Biochemist: The target is the bacterial Fe2+ transport system protein A: MAHAERQCDDCPALIDEECKVNGMVTLSSYRPGETGTIAQVCGNPEFRLRMMEMGFIRGTQVKVVKFAPLSDPIEFLIKGYHVTLRRDQANNIIMNQPEKAA

The starting nanobody, numbered sequentially along its chain, is: QVQLQESGGGTVQPGGSLKLSCSAAPESASRLQAMGWFRQAPGQEREFVAGIRLYNGYTYYADSVKGRFTISRDNAMNAVYLQMNSVKAEDTAVYYCAAAEIAGLLDRERFYDYWGQGTQVTVSS

In silico complex, binder last:
């Protein structure tokens, strides 16, 4: 453990791909204009690492900007930049309570 | 696994033009959300040149090539192009096509999953 950087008391454990979504809301259910905060990211380790690198971590706000013409992929705004995910990818992102846009 | 096929490299005089192409196999192309071009000159680190978000055509360029290079795509052929105009000696490099299944920041090398073998562009008088 680094020194001036004390032991990390709140370091989250990476969640294995067996994270199950019974009754939970995922980012794929959001519609354009809706904003929410990320609860956790599921999926295989490579996907989870890539999403973490792009800022998809617990507590981060994400907004659905628009659907492509065939409703897939979806464009999101996170941390000031846009990310494009397919719906099956977005279905691995568990959201806290959704925030509907008027 | 996505395989990228580059073409169009060669020798060009200063001030001239050259067009690079990069294509992906059709069965894997629908999974791609971003494509871009990077280049590496001898003794230099690989650097971003231009990128495009495939679903909507949004483009982004390195400052060193803005106004001279244009990235574009061909939806029907699953290909992207780099039109290089007003080339300079410092544009001499190996140019790499790159692609990603998740489109984030287009200028971040680590966000690209697949890479071509590279094509040499030489600007010489």
């Amino acid at each position: 453990m680094a020194h001036a950087e004390r032991q990390c008391d709140d370091c989250p454990a990476l969640i294995d791909e067996e994270c199950k979504v019974n009754g939970m809301v995922t980012l794929s259910s959001y519609r354009p204009g809706e904003t929410g905060t990320i609860a956790q990211v599921c999926g295989n380790p490579e996907f989870r690492l890539r999403m973490m690198e792009m800022g998809f971590i617990r507590g981060t706000q994400v907004k659905v900007v628009k659907f492509a013409p065939l409703s897939d992929p979806i464009e999101f705004l996170i941390k000031g930049y846009h990310v494009t995910l397919r719906r099956d990818q977005a279905n691995n992102i568990i959201m806290n309570q959704p925030e509907k846009a008027a | 696994q996505v395989q990228l096929q580059e073409s169009g490299g060669g020798t060009v005089q200063p001030g001239g033009s050259l067009k690079l192409s990069c294509s992906a196999a059709p069965e894997s192309a629908s999974r791609l959300q971003a494509m871009g071009w990077f280049r590496q000159a001898p003794g230099q680190e690989r650097e971003f040149v231009a990128g495009i978000r495939l679903y909507n055509g949004y483009t982004y360029y390195a400052d060193s090539v803005k106004g001279r290079f244009t990235i574009s795509r061909d939806n029907a052929m699953n290909a992207v192009y780099l039109q290089m105009n007003s080339v300079k000696a410092e544009d001499t490099a190996v140019y790499y096509c790159a692609a990603a299944e998740i489109a984030g920041l287009l200028d971040r090398e680590r966000f690209y999953d697949y890479w071509g073998q590279g094509t040499q562009v030489t600007v010489s008088s």

Structural biologist: All the structures and outcomes here are computed, with each predicted complex judged at its interface, and none is measured.

Biochemist: What happens with tyrosine in place of Arg53, in the nanobody's CDR2?

Structural biologist: Arg53 rests against the target's His82 and hydrogen-bonds to its backbone and to Thr84. The variant comes out far behind in the prediction, with no reliable binding pose. In this setting, tyrosine probably cannot replace those bonds to the target's strand.

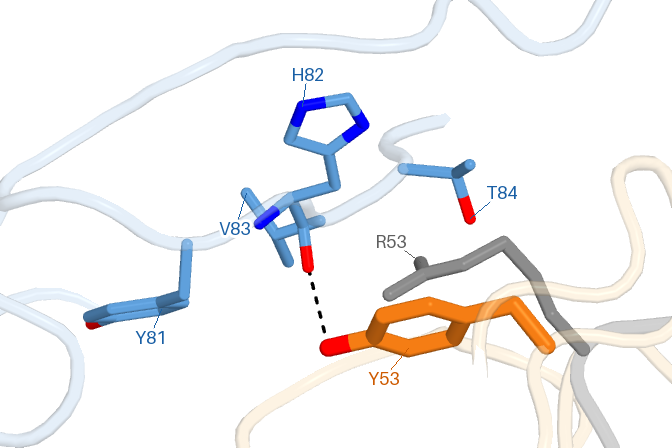
Tyrosine in place of Arg53 near target Tyr81, His82, Val83 and Thr84, with the old side chain gray, the new one orange and target residues blue. Each close-up shows one of several predicted models, with close polar atoms joined by dashes; the text counts only contacts that most of the models share.

Biochemist: And lysine in place of Arg53?

Structural biologist: It keeps the positive charge beside the target's His82 and Thr84. The modelled interaction gets much weaker, and the pose is uncertain. Charge alone seems insufficient, perhaps because lysine lacks arginine's reach and spread of hydrogen-bond donors.

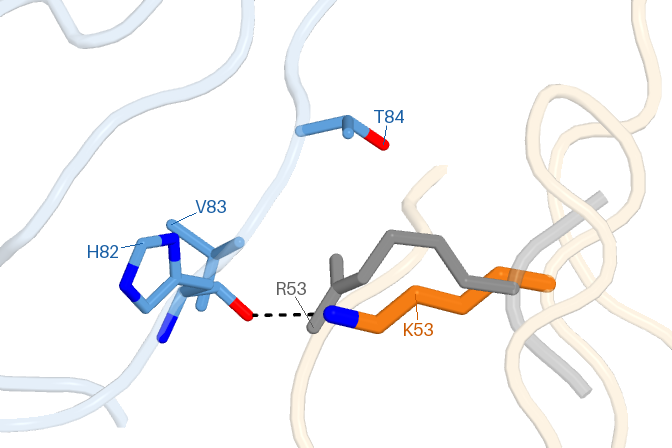
Lysine in place of Arg53, beside target His82, Val83 and Thr84.

Biochemist: What about valine in place of Ser30, in CDR1?

Structural biologist: Ser30 has no stable contact with the target. The substitution is predicted to diminish binding sharply, leaving no convincing pose. The contacts don't explain this.

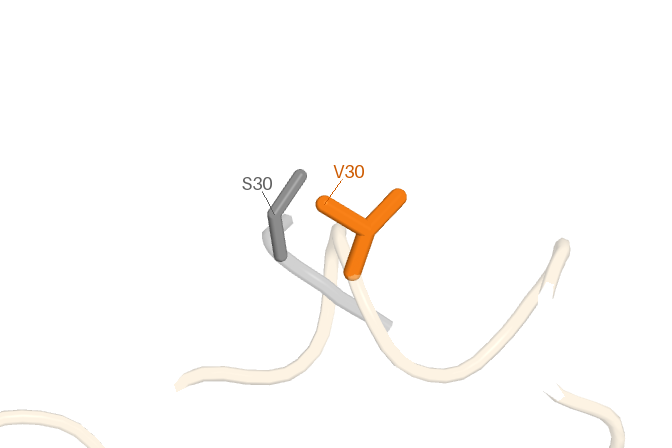
Valine in place of Ser30, with no target residue close enough to draw.

Biochemist: In CDR3, how does tryptophan in place of Phe111 fare?

Structural biologist: Phe111 lies against Glu53 and Met54 on a target helix, and its backbone hydrogen-bonds to Arg50. The variant is far inferior by the score and has no dependable placement. The larger ring may not fit against that helix.

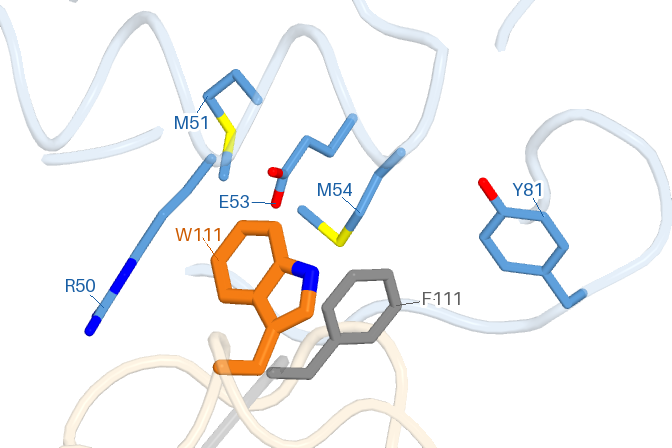
Tryptophan in place of Phe111, near target Arg50, Met51, Glu53, Met54 and Tyr81.

Biochemist: And isoleucine in place of Asp113, in the same loop?

Structural biologist: Asp113 forms a salt bridge with the target's Arg50. This variant is expected to be a much weaker binder, and its pose is unresolved. Isoleucine cannot pair with arginine's charge, which is the likely cost.

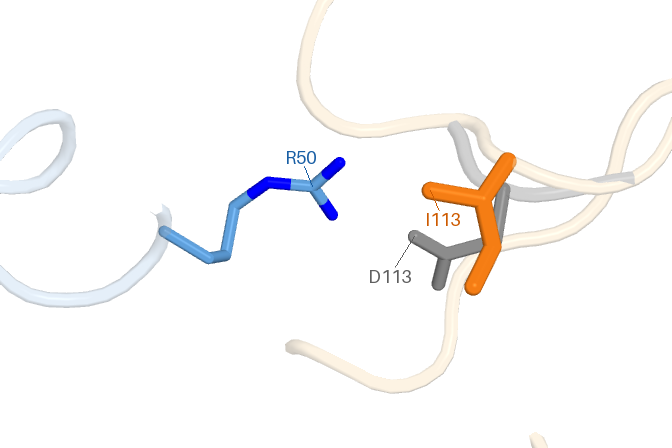
Isoleucine in place of Asp113, overlaid on the earlier design's pose near target Arg50.

Biochemist: What does isoleucine in place of Ser30 do?

Structural biologist: Here the serine again has no lasting target contact. The variant falls far behind in the prediction, with no trustworthy pose. Isoleucine and valine both branch next to the backbone, so they may disturb the shape of CDR1.

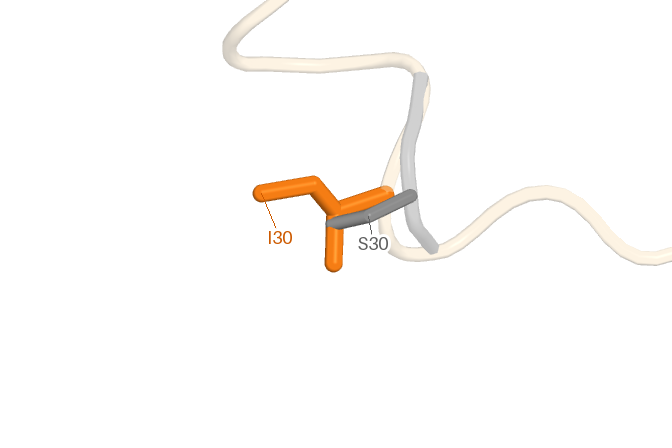
Isoleucine in place of Ser30, overlaid on the earlier design's pose, with no target residue within drawing range.

Biochemist: How about glutamate in place of Tyr58, in CDR2?

Structural biologist: Tyr58 makes no consistent contact with the target. The substitution is predicted to boost binding, and this variant becomes the running best. Glu58 has no regular partner either. Elsewhere, the backbone of the nanobody's Glu101 gains a hydrogen bond to target Gln89, while its Asn56 loses one to target Glu75. The benefit may be indirect, but the contacts leave its cause unclear.

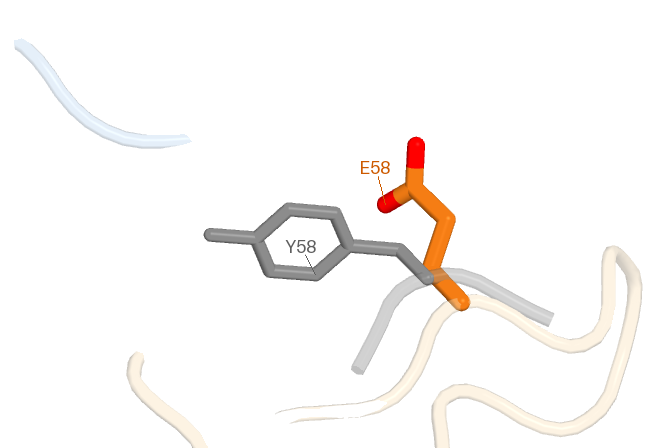
Glutamate in place of Tyr58, with no target residue near enough to show.

Biochemist: Carrying Glu58 forward, what about isoleucine in place of Arg53, glycine in place of Phe111 and tryptophan in place of Tyr112?

Structural biologist: Arg53 bonds to the target's His82 and Thr84, Phe111 sits on its helix, and Tyr112 grazes its Arg50. The modelled interaction becomes far weaker, with no settled pose. Removing hydrogen bonds and ring packing together is a plausible cause, though the effects cannot be separated.

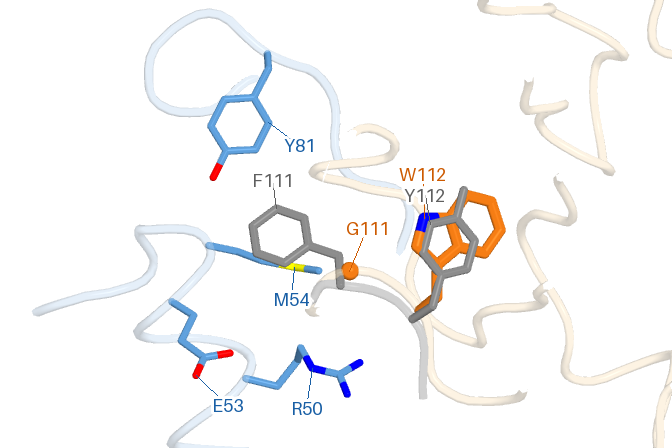
Glycine in place of Phe111 and tryptophan in place of Tyr112, near target Arg50, Glu53, Met54 and Tyr81.

Biochemist: And threonine in place of Arg31, isoleucine in place of Gly104 and methionine in place of Leu105?

Structural biologist: Arg31, in CDR1, brushes the target's Arg86. In CDR3, Gly104 skims target Met54, Tyr81, His82 and Val83, while Leu105 leans on Tyr81. By the score, the variant is greatly inferior, and its placement is unreliable. Isoleucine might crowd the space around the glycine, but no substitution is isolated.

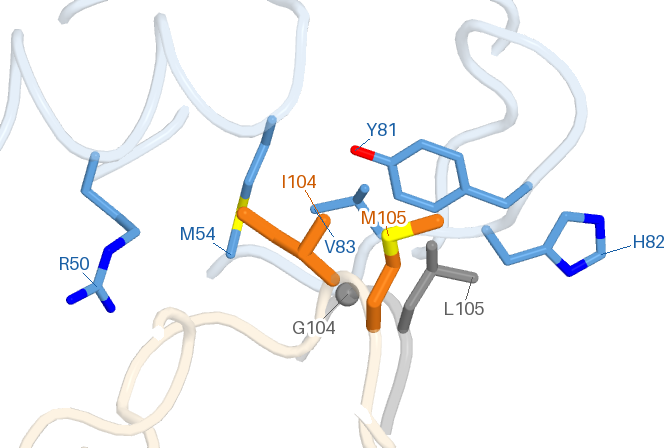
Isoleucine in place of Gly104 and methionine in place of Leu105, overlaid on the earlier design's pose near target Arg50, Met54, Tyr81, His82 and Val83.

Biochemist: What of glutamate in place of Tyr55, lysine in place of Gly104 and valine in place of Leu105?

Structural biologist: Tyr55, in CDR2, covers the target's Ala68, Pro73, Glu75 and Thr84 and hydrogen-bonds to Glu75. Gly104 and Leu105 sit by target Tyr81 as before. A much weaker binder is expected, and no clear pose emerges. The new glutamate could repel Glu75, or lysine could crowd position 104.

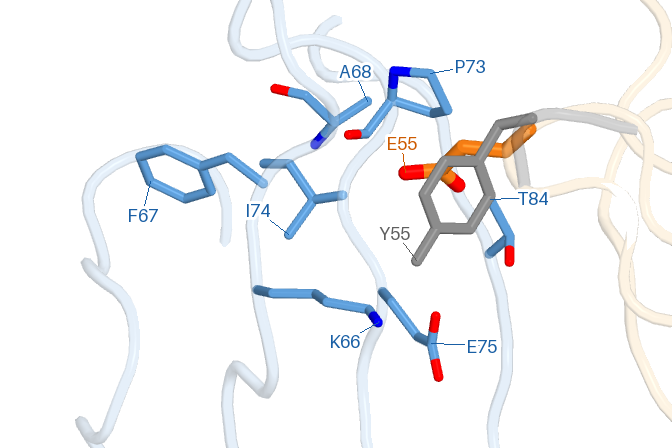
Glutamate in place of Tyr55, overlaid on the earlier design's pose near target Lys66, Phe67, Ala68, Pro73, Ile74, Glu75 and Thr84.

Biochemist: How does phenylalanine in place of Asn56 compare?

Structural biologist: Asn56 now only just reaches the target's Glu75. The variant comes out about level in the prediction, so the running best stays. Phe56 spreads across target Lys66, Phe67, Ala68, Pro73, Ile74, Glu75 and Thr84, and the nanobody's Glu58 gains a salt bridge to Lys66. However, its Tyr55 loses contact with Ala68 and Glu75, hydrogen bond included. The two rings appear to compete for one patch, so gains and losses may cancel.

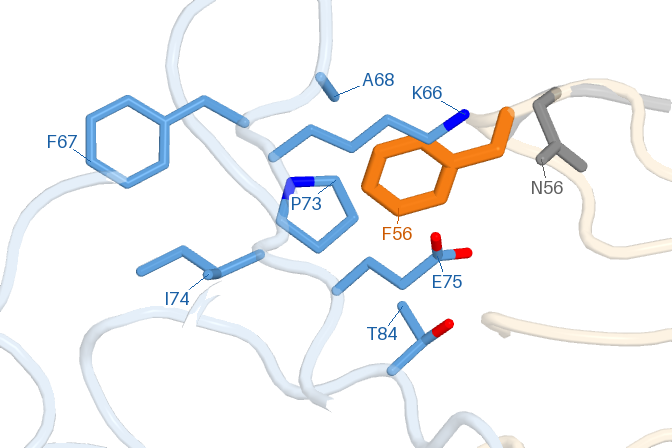
Phenylalanine in place of Asn56, near target Lys66, Phe67, Ala68, Pro73, Ile74, Glu75 and Thr84.

Biochemist: What about tyrosine in place of Arg53, phenylalanine in place of Asn56 and proline in place of Leu105 together?

Structural biologist: Arg53 holds the target's His82 and Thr84, Asn56 grazes its Glu75, and Leu105 rests on its Tyr81. The modelled interaction gets stronger, making this the running best, with all three carried forward.

Tyr53 lies against Thr84, Phe56 covers the same broad patch, and Pro105 keeps the Tyr81 contact. The nanobody's Gln33 trades packing on target Thr84 for hydrogen bonds to Thr84 and Gln89 and contact with Leu85. Tyr55 again gives up Ala68 and its bond to Glu75.

Tyr53 alone was predicted to be very costly in the starting design, and Phe56 alone was neutral, so context seems to matter. Proline may stiffen CDR3, but no single substitution can take the credit.

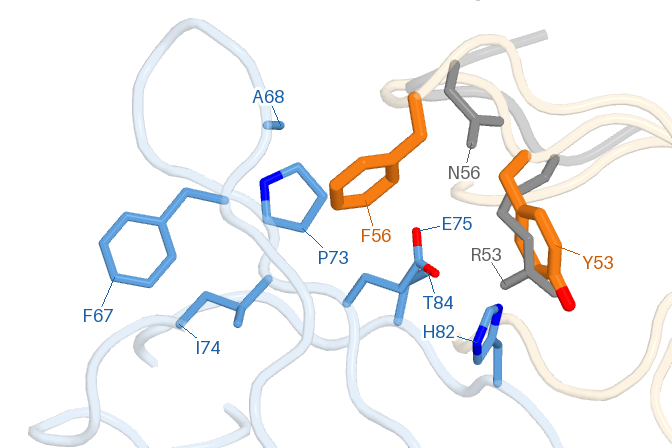
Phenylalanine in place of Asn56 and tyrosine in place of Arg53, near target Phe67, Ala68, Pro73, Ile74, Glu75, His82 and Thr84.

Biochemist: From there, what does arginine in place of Met35 do?

Structural biologist: Met35, at the end of CDR1, has no persistent target contact. This variant comes out behind in the prediction. Arg35 finds no partner on the target either, so the contacts offer no explanation. A charge here might disturb the nanobody's own packing.

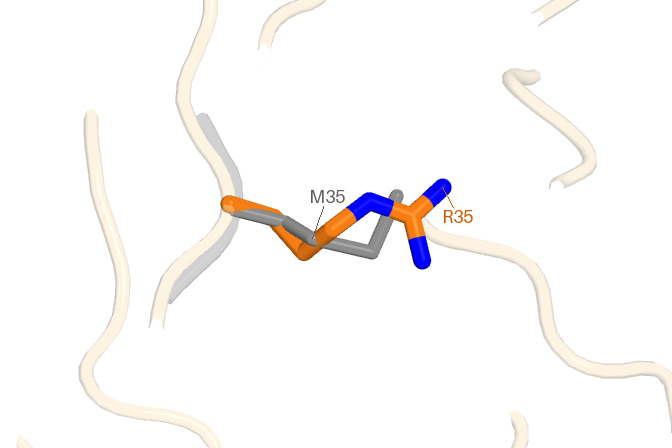
Arginine in place of Met35, with no target residue close enough to draw.

Biochemist: And glycine in place of Arg31, glutamine in place of Ala100 and proline in place of Arg108?

Structural biologist: Arg31 lightly touches the target's Arg86. In CDR3, Ala100 has no regular contact and Arg108 brushes target Tyr81. Together, the substitutions are predicted to diminish binding. Gly31 still grazes Arg86, while Gln100 and Pro108 make no stable contact. The nanobody's Ser30 backbone and Tyr55 both lose hydrogen bonds to Arg86, and Tyr55 stops resting against it. That may explain the decline, whichever substitution causes it.

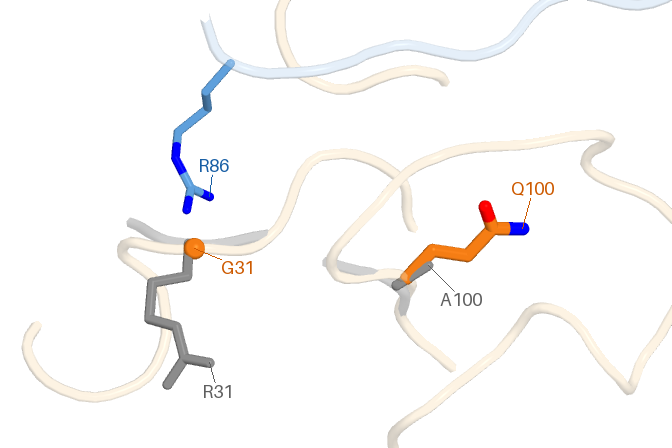
Glycine in place of Arg31 and glutamine in place of Ala100, shown with target Arg86.

Biochemist: What about glutamate in place of Gln33, isoleucine in place of Tyr55 and histidine in place of Pro105?

Structural biologist: Gln33 bonds to the target's Thr84 and Gln89 and touches Leu85. Tyr55 lies against target Pro73 and Arg86, hydrogen-bonding to the latter, and Pro105 meets Tyr81. The variant is much inferior by the score, with no credible pose. Losing glutamine's donor group and tyrosine's hydroxyl could both contribute, as could losing the proline.

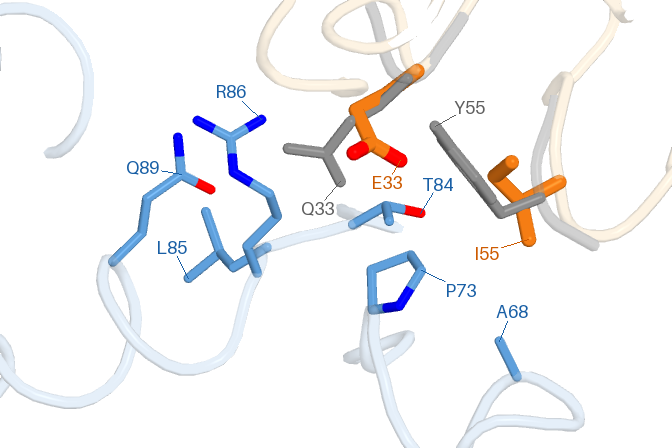
Glutamate in place of Gln33 and isoleucine in place of Tyr55, near target Ala68, Pro73, Thr84, Leu85, Arg86 and Gln89.

Biochemist: How does arginine in place of Ser28 fare, in CDR1?

Structural biologist: Ser28 has no steady partner on the target. Predicted binding is essentially unchanged, and the running best stands. Arg28 also stays clear, which probably explains the tolerance, although the nanobody's Arg31 now sits near the like-charged target Arg86.

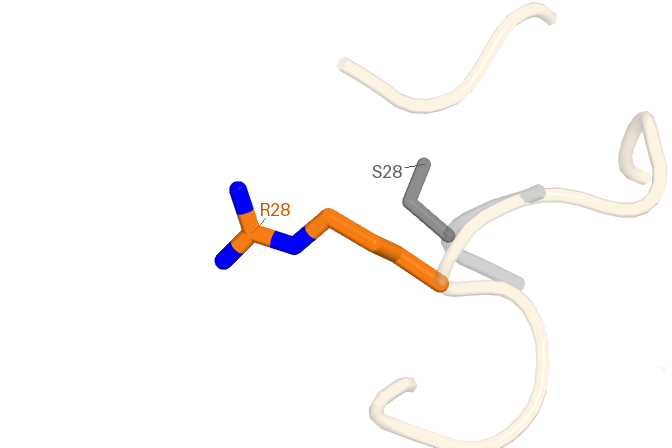
Arginine in place of Ser28, with no target residue near enough to show.

Biochemist: And proline in place of Ala103, in CDR3?

Structural biologist: Ala103 nestles against the target's Thr84, and their backbones share a hydrogen bond. The variant is expected to be a far weaker binder, with no well-defined pose. Proline lacks a backbone NH and restricts the loop, so it probably breaks that pairing.

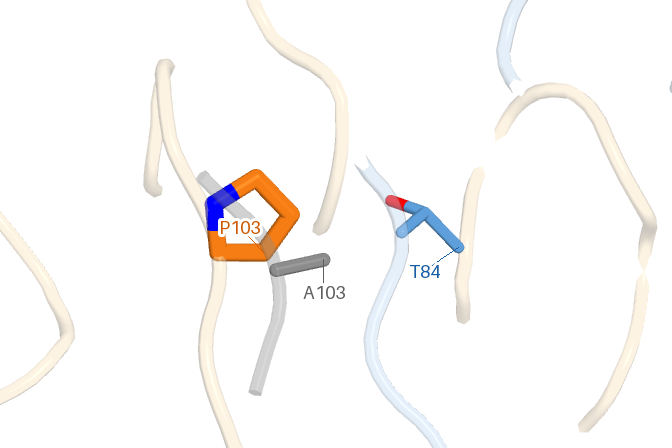
Proline in place of Ala103, beside target Thr84.

Biochemist: Which design is best overall?

Structural biologist: The one with Tyr53, Phe56, Glu58 and Pro105, which has a confidently modelled interface and comes out far ahead of the start in the prediction: QVQLQESGGGTVQPGGSLKLSCSAAPESASRLQAMGWFRQAPGQEREFVAGIYLYFGETYYADSVKGRFTISRDNAMNAVYLQMNSVKAEDTAVYYCAAAEIAGPLDRERFYDYWGQGTQVTVSS

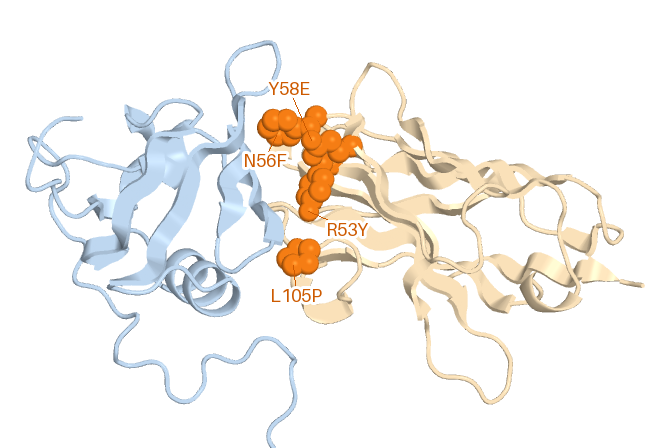
The whole final complex, with the target pale blue, the nanobody pale orange and side chains that differ from the start as orange spheres.

Biochemist: What does this target want from a binder?

Structural biologist: The predictions favor a binder centred on the target's strand around Thr84. There, the nanobody's Ala103 supplies a backbone hydrogen bond and Gln33 a polar side chain that also reaches target Gln89.

On the helical side, they favor an acid at binder position 113 for target Arg50, phenylalanine at 111 against Glu53 and Met54, and hydrophobic Ile102 against Phe47, Met51, Met54 and Leu85, though that isoleucine is never varied.

In CDR2, they favor Tyr55 against target Pro73 and Arg86, and Glu58, which ends up paired with Lys66 despite lying near Glu75. Tyr53 on target Thr84, Phe56 over the patch from Lys66 to Glu75, and Pro105 on Tyr81 are supported only as a set.

They argue against proline at binder position 103, tryptophan at 111, isoleucine at 113, valine or isoleucine at 30, arginine at 35, and swapping Arg53 on its own. Bulk at 104 is also suspect, though it appears only alongside other substitutions.